# Designing a minibinder against MepB

A phenylalanine on a strand, with a tyrosine, a tryptophan and several lysines nearby, marks this binding site on the MepB protein of Brochothrix thermosphacta.

Target sequence: MVYINPIDIPILKKILNYSDVTITEVLPETQNAEYDAFRFTIAGHTARFRKAKITPKKNGQFVAFWEKNTGGKNQPFHVNNTPDLLIIAVNDSLNTGYFIFPKHILITKKIISNNNSIGKMAMRIYPPWDLAMSTQAQKTQIWQNHFFHSDISKKTLHTIC

Starting minibinder, 63 residues: MTKLERLKANLQLVKDGKDPVTVGPGDDFDLAELMEENMDSDVDLDDDPVAFFEEAIAKEEAK

That phenylalanine is target F62, and binder M35, E36 and M39 initially rested against it. All structures and binding effects here were computed from modelled interfaces rather than measured. Each trial was built on and compared with the template, the best design so far.

## Trial 1: E36->Q

For the E36->Q variant, predicted affinity stayed about level with the template's. In the binder's second helix, E36 had hydrogen-bonded to target Y35 but lay near the negative target E34. Neutral glutamine bonded to both and packed against target Y35, F62 and W66. Binder D46 lost its bond to the target R124 backbone, perhaps offsetting these gains. The template stood.

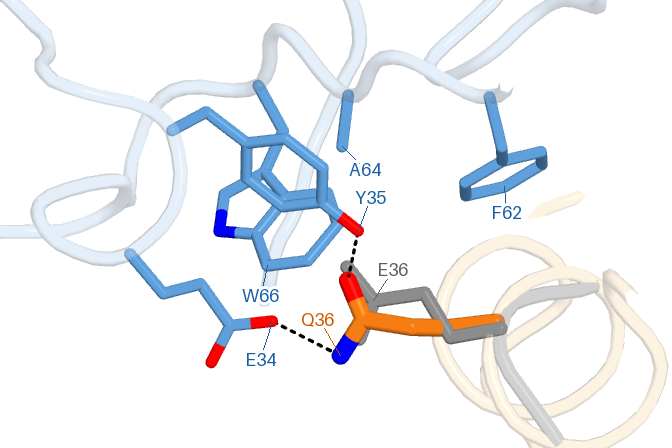
E36->Q, with the old side chain gray, the new one orange, and target E34, Y35, F62 and W66 blue. Each close-up shows one of several predicted models, with close polar atoms joined by dashes; the text follows the consensus of the predictions, so the two can differ.

## Trial 2: E36->D

With E36->D, predicted binding worsened. Aspartate kept the bond to target Y35 and the like charge near target E34, but no longer reached target F62. Shortening the side chain probably sacrificed packing without relieving repulsion.

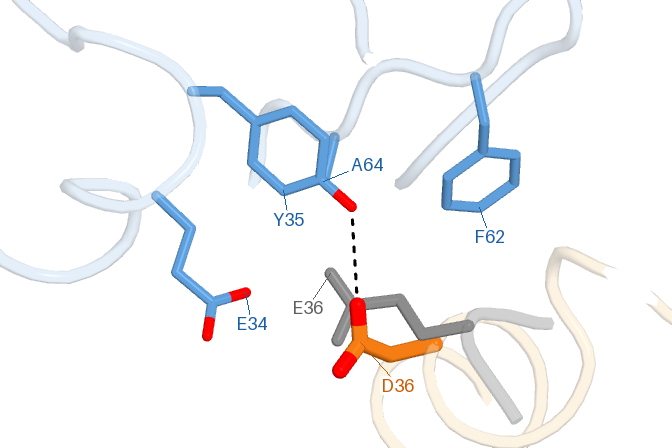
E36->D beside target E34, Y35 and F62.

## Trial 3: D19->E

Bottom line on D19->E: predicted binding was essentially unaffected, and the template stood. This loop aspartate had only grazed target I118, and glutamate found no lasting partner, so little seemed to be at stake.

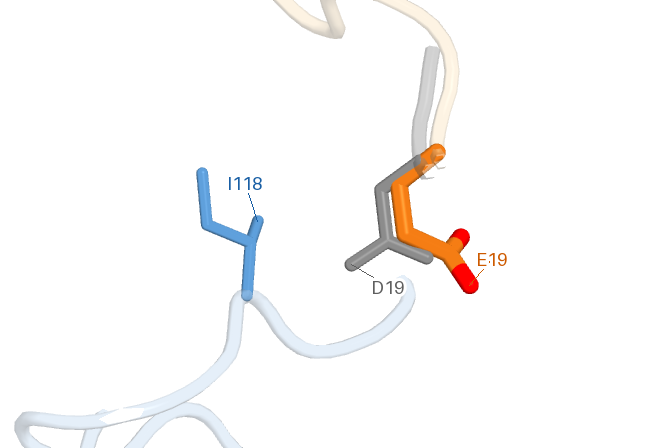
D19->E with target I118.

## Trial 4: V23->P and M39->I

What happened with V23->P and M39->I was that predicted binding went down. Proline gave up valine's packing against target K73 and N74. In another binder loop, isoleucine kept target T55 and F62 but lost methionine's reach to target K53. Either loss could have been responsible.

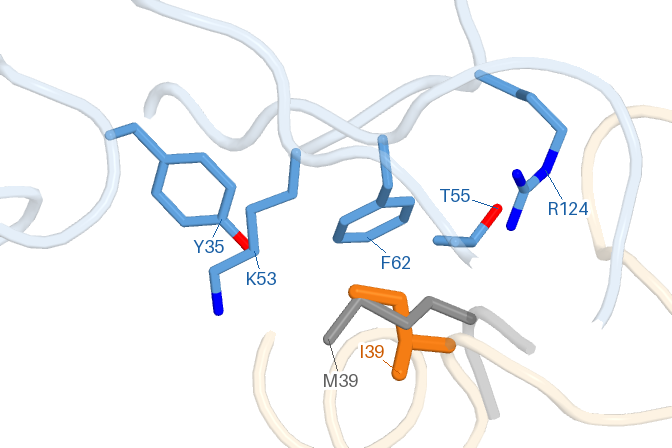
M39->I among target K53, T55, F62 and R124.

## Trial 5: E36->L, M39->Q and D47->F

For the E36->L, M39->Q and D47->F variant, predicted affinity fell sharply. The model could not place this binder reliably, so its contacts were unknown. Leucine and phenylalanine side chains could not have supplied the earlier hydrogen bonds to target Y35 and Y126, but no single replacement could be blamed.

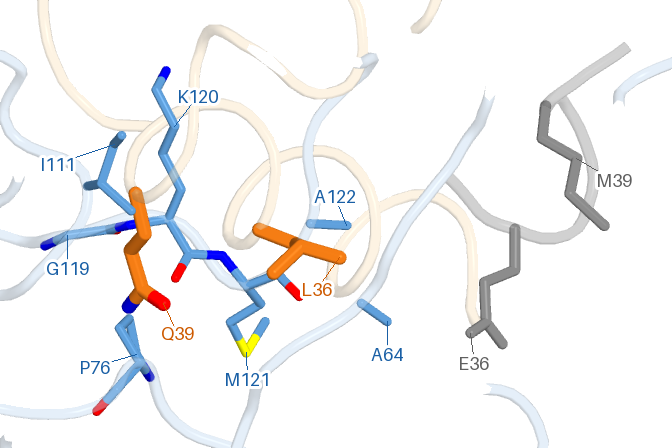
E36->L and M39->Q, with the variant laid onto the earlier design's pose and target A64, K120, M121 and A122 drawn.

## Trial 6: L31->F and E36->R

With L31->F and E36->R, predicted binding held about steady, and neither was kept. In the second helix, phenylalanine packed against target M121, which leucine had only brushed. Arginine formed a salt bridge with target E34, but approached the positive target K53 and lost the packing on target F62. Gains and costs may have cancelled.

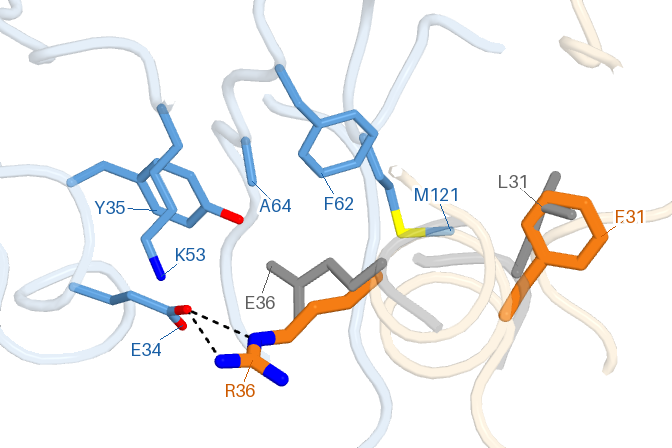
L31->F and E36->R with target E34, K53, F62 and M121.

## Trial 7: D19->E, T22->E and E36->Q

Bottom line on D19->E, T22->E and E36->Q: improved predicted binding, and all three entered the template. Q36 removed the like charge near target E34 while holding target Y35 and F62. Binder E19 made no stable contact, and loop residue 22 still only skimmed the surface around target G119. Elsewhere, binder V23 gained packing against target M121, and binder D47 bonded to target S134.

D19->E and E36->Q had each changed little alone, so the gain may have come from T22->E or from the combination.

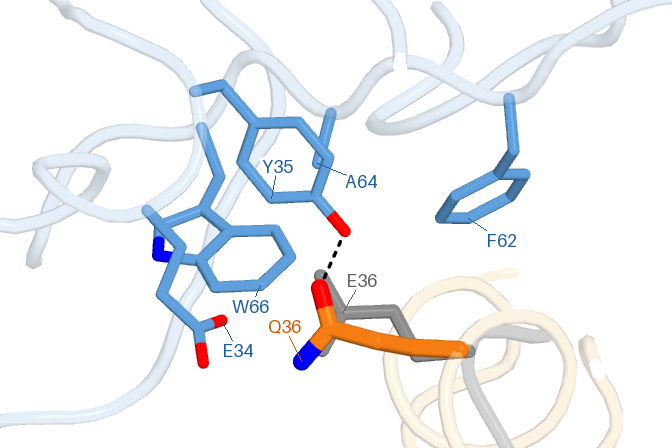
E36->Q beside target E34, Y35, F62 and W66.

## Trial 8: M39->V

With M39->V, predicted binding went down steeply. Valine still touched target T55 and F62 but, like isoleucine, missed target K53, and the binder's second helix lost packing against target Y35 and W66. Methionine's long, flexible chain probably suited the hydrocarbon stem of that lysine better than a short, branched one did.

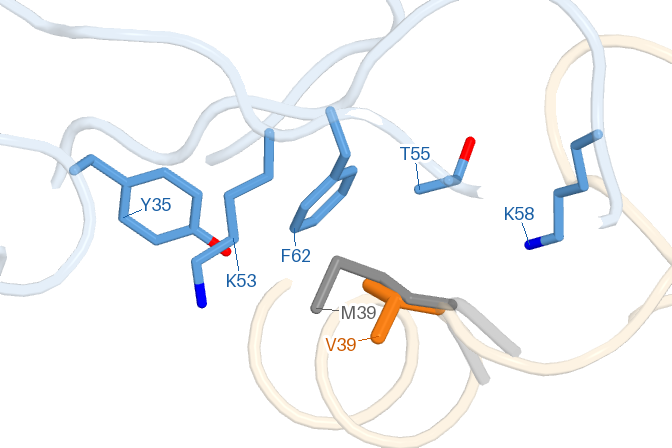
M39->V among target Y35, K53, T55 and F62.

## Trial 9: E22->R, M35->L and M39->R

For the E22->R, M35->L and M39->R variant, predicted affinity fell. Binder R22 gained packing against target P76, I118 and M121, but helical L35 kept little of methionine's contact with target F62. Binder R39 paired with target E34 while bringing positive charge beside target K53. The binder's backbone bonds to target K73 also disappeared. Together, the costs apparently outweighed the new contacts.

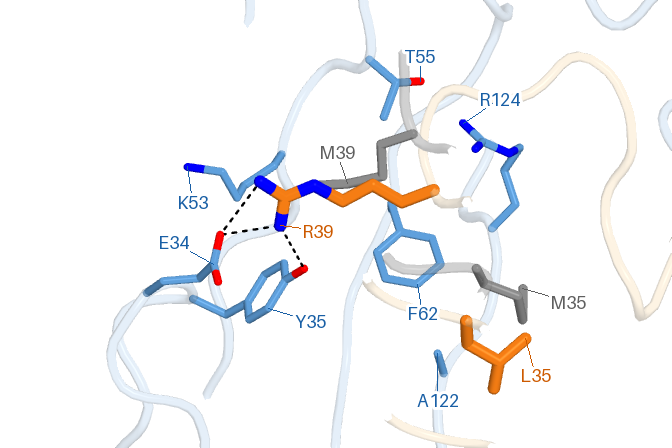
M35->L and M39->R with target E34, K53, F62 and A122.

## Trial 10: E55->N

The predicted consequence of E55->N was that binding improved, and the replacement joined the template. Neither side chain at this third-helix position steadily touched the target. Binder D40 regained a bond to the target K58 backbone, while binder S41 lost its bond to that lysine. The contacts did not explain the gain.

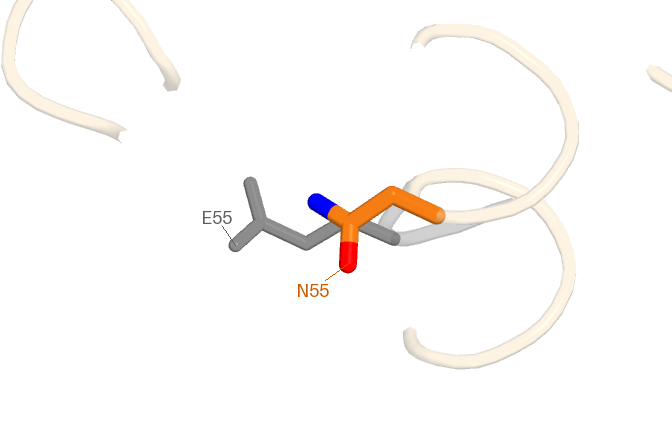
E55->N, with no target residue close enough to draw.

## Trial 11: Q36->L and D44->E

Bottom line on Q36->L and D44->E: much poorer predicted binding, with no dependable bound arrangement. Binder Q36 had hydrogen-bonded to target E34 and Y35, which leucine's side chain cannot do. Lengthening loop residue D44 might also have disturbed its salt bridge with target R124.

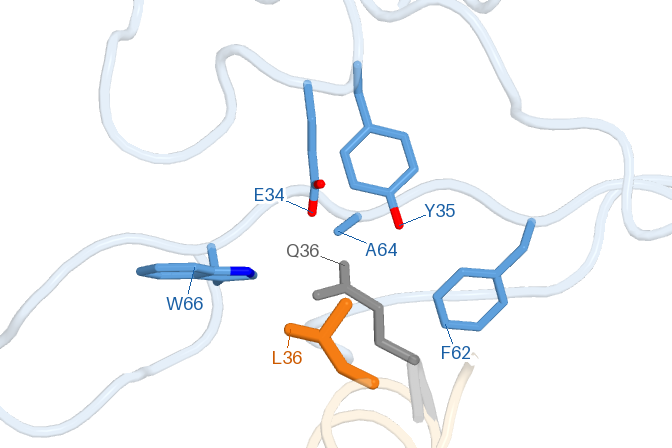
Q36->L with target E34, Y35, F62 and W66.

## Trial 12: V23->W and M35->V

What happened with V23->W and M35->V was that predicted binding dropped steeply, leaving the binder's placement uncertain. Binder V23 had rested on target M121, and binder M35 on target F62 and A122. Tryptophan may have been too bulky, valine too short, or both.

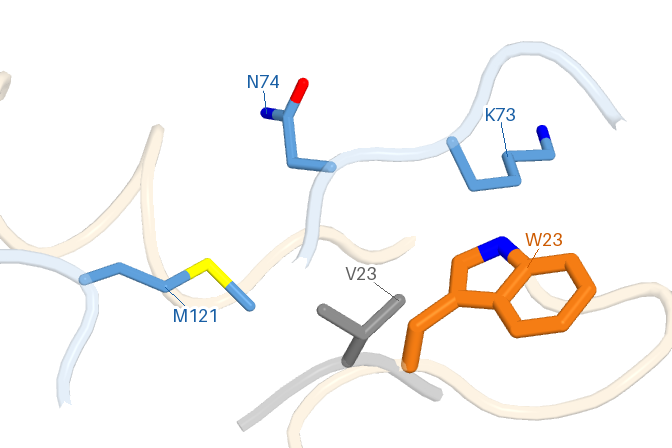
V23->W with target K73, N74 and M121.

## Trial 13: Q36->L and S41->Q

For the Q36->L and S41->Q variant, predicted affinity fell far below the template's, and no convincing complex emerged. Binder loop residue S41 had only grazed target K58, whereas binder Q36 had been closely engaged. Every variant with L36 fared badly, suggesting a need for polarity beside target E34 and Y35, although leucine was never tried alone.

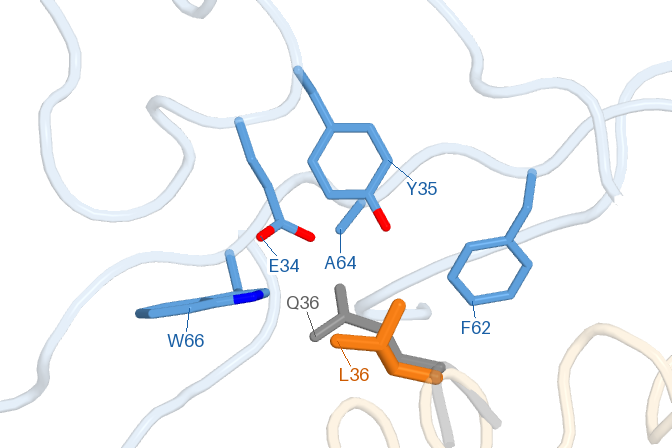
Q36->L with target E34, Y35, F62 and A64.

## Trial 14: E22->R and D40->L

With E22->R and D40->L, predicted binding worsened greatly. Binder loop residue D40 had hydrogen-bonded to the backbone of target K57 and K58, whereas leucine merely brushed target K58 and F62. R22 found no stable partner, and the binder shifted, losing its bonds to target K73. Removing the aspartate plausibly released an anchor, though its effect was not isolated.

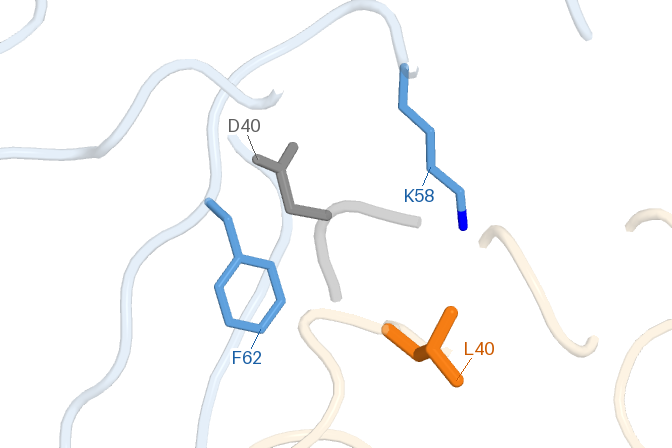
D40->L near target K58 and F62, with the old binder laid onto the new pose.

## Trial 15: D42->M and L45->F

Bottom line on D42->M and L45->F: improved predicted binding, and both loop replacements were kept. Binder M42 bonded through its backbone to target K58, which aspartate had scarcely touched. Position 45 had no steady target contact before or after, but neighboring D46 gained packing and a hydrogen bond with target R124. The pair may have helped indirectly, by adjusting the loop's shape.

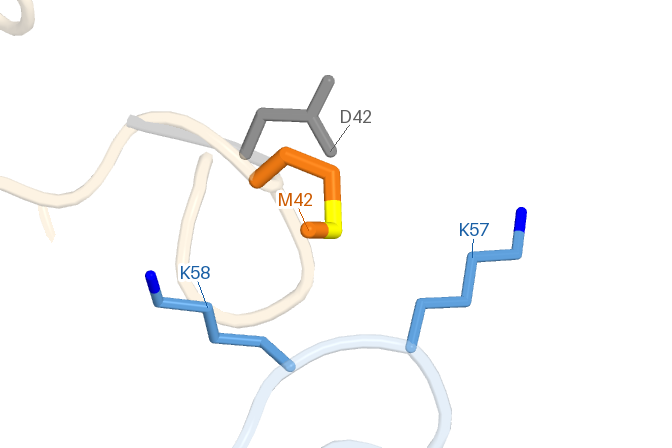
D42->M beside target K57 and K58.

## Trial 16: M39->V

With M39->V on this newer template, predicted binding again went down sharply. Valine kept the backbone bond to target R124 but lost the packing against target K53, and binder D40 lost its bond to target K58. This repetition strengthened the inference that reach mattered here.

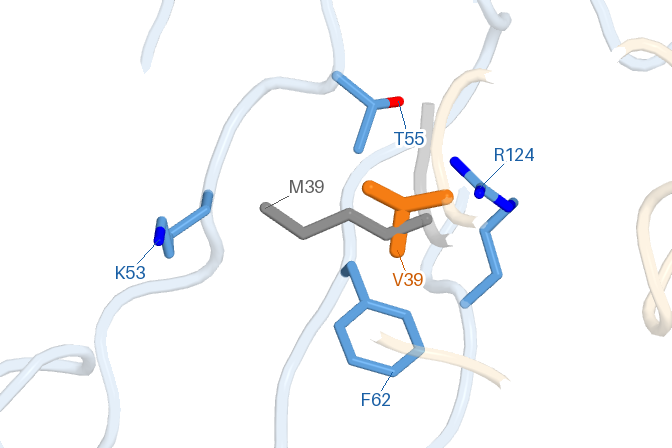
M39->V among target K53, T55, F62 and R124.

## What MepB wants from a binder

The best design came from trial 15 and was predicted to bind far better than the start. It carried D19->E, T22->E, E36->Q, D42->M, L45->F and E55->N.

Final sequence: MTKLERLKANLQLVKDGKEPVEVGPGDDFDLAELMQENMDSMVDFDDDPVAFFENAIAKEEAK

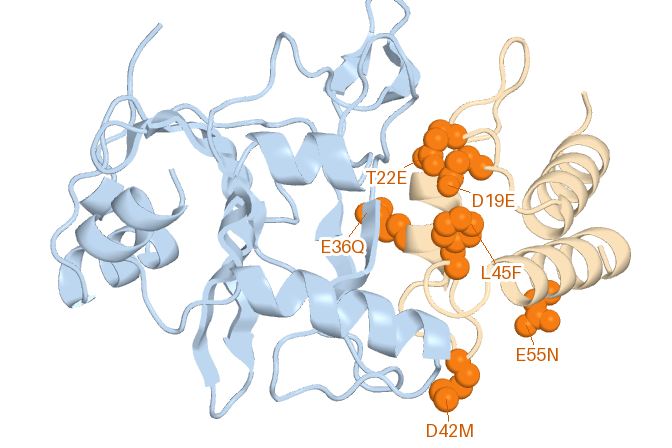
The final complex, with the target pale blue, the binder pale orange, and side chains differing from the start as orange spheres.

The predictions favored a long, uncharged methionine at binder position 39, spanning target K53, T55 and F62. Less directly, they supported methionine at 35 against target F62 and valine at 23 against target M121. Position 36 suited a polar side chain longer than aspartate: glutamate, glutamine and arginine were all tolerated.

Around this core, the favored designs kept binder D40 against the target K57 and K58 backbone, binder D44 paired with target R124, and the binder's G24 and D27 backbone bonded to target K73. The predictions argued against short, branched residues at 39 and, from combined replacements only, against leucine at 36 or 40. Every predicted improvement preserved the core and included a replacement at the edge of the interface or beyond it.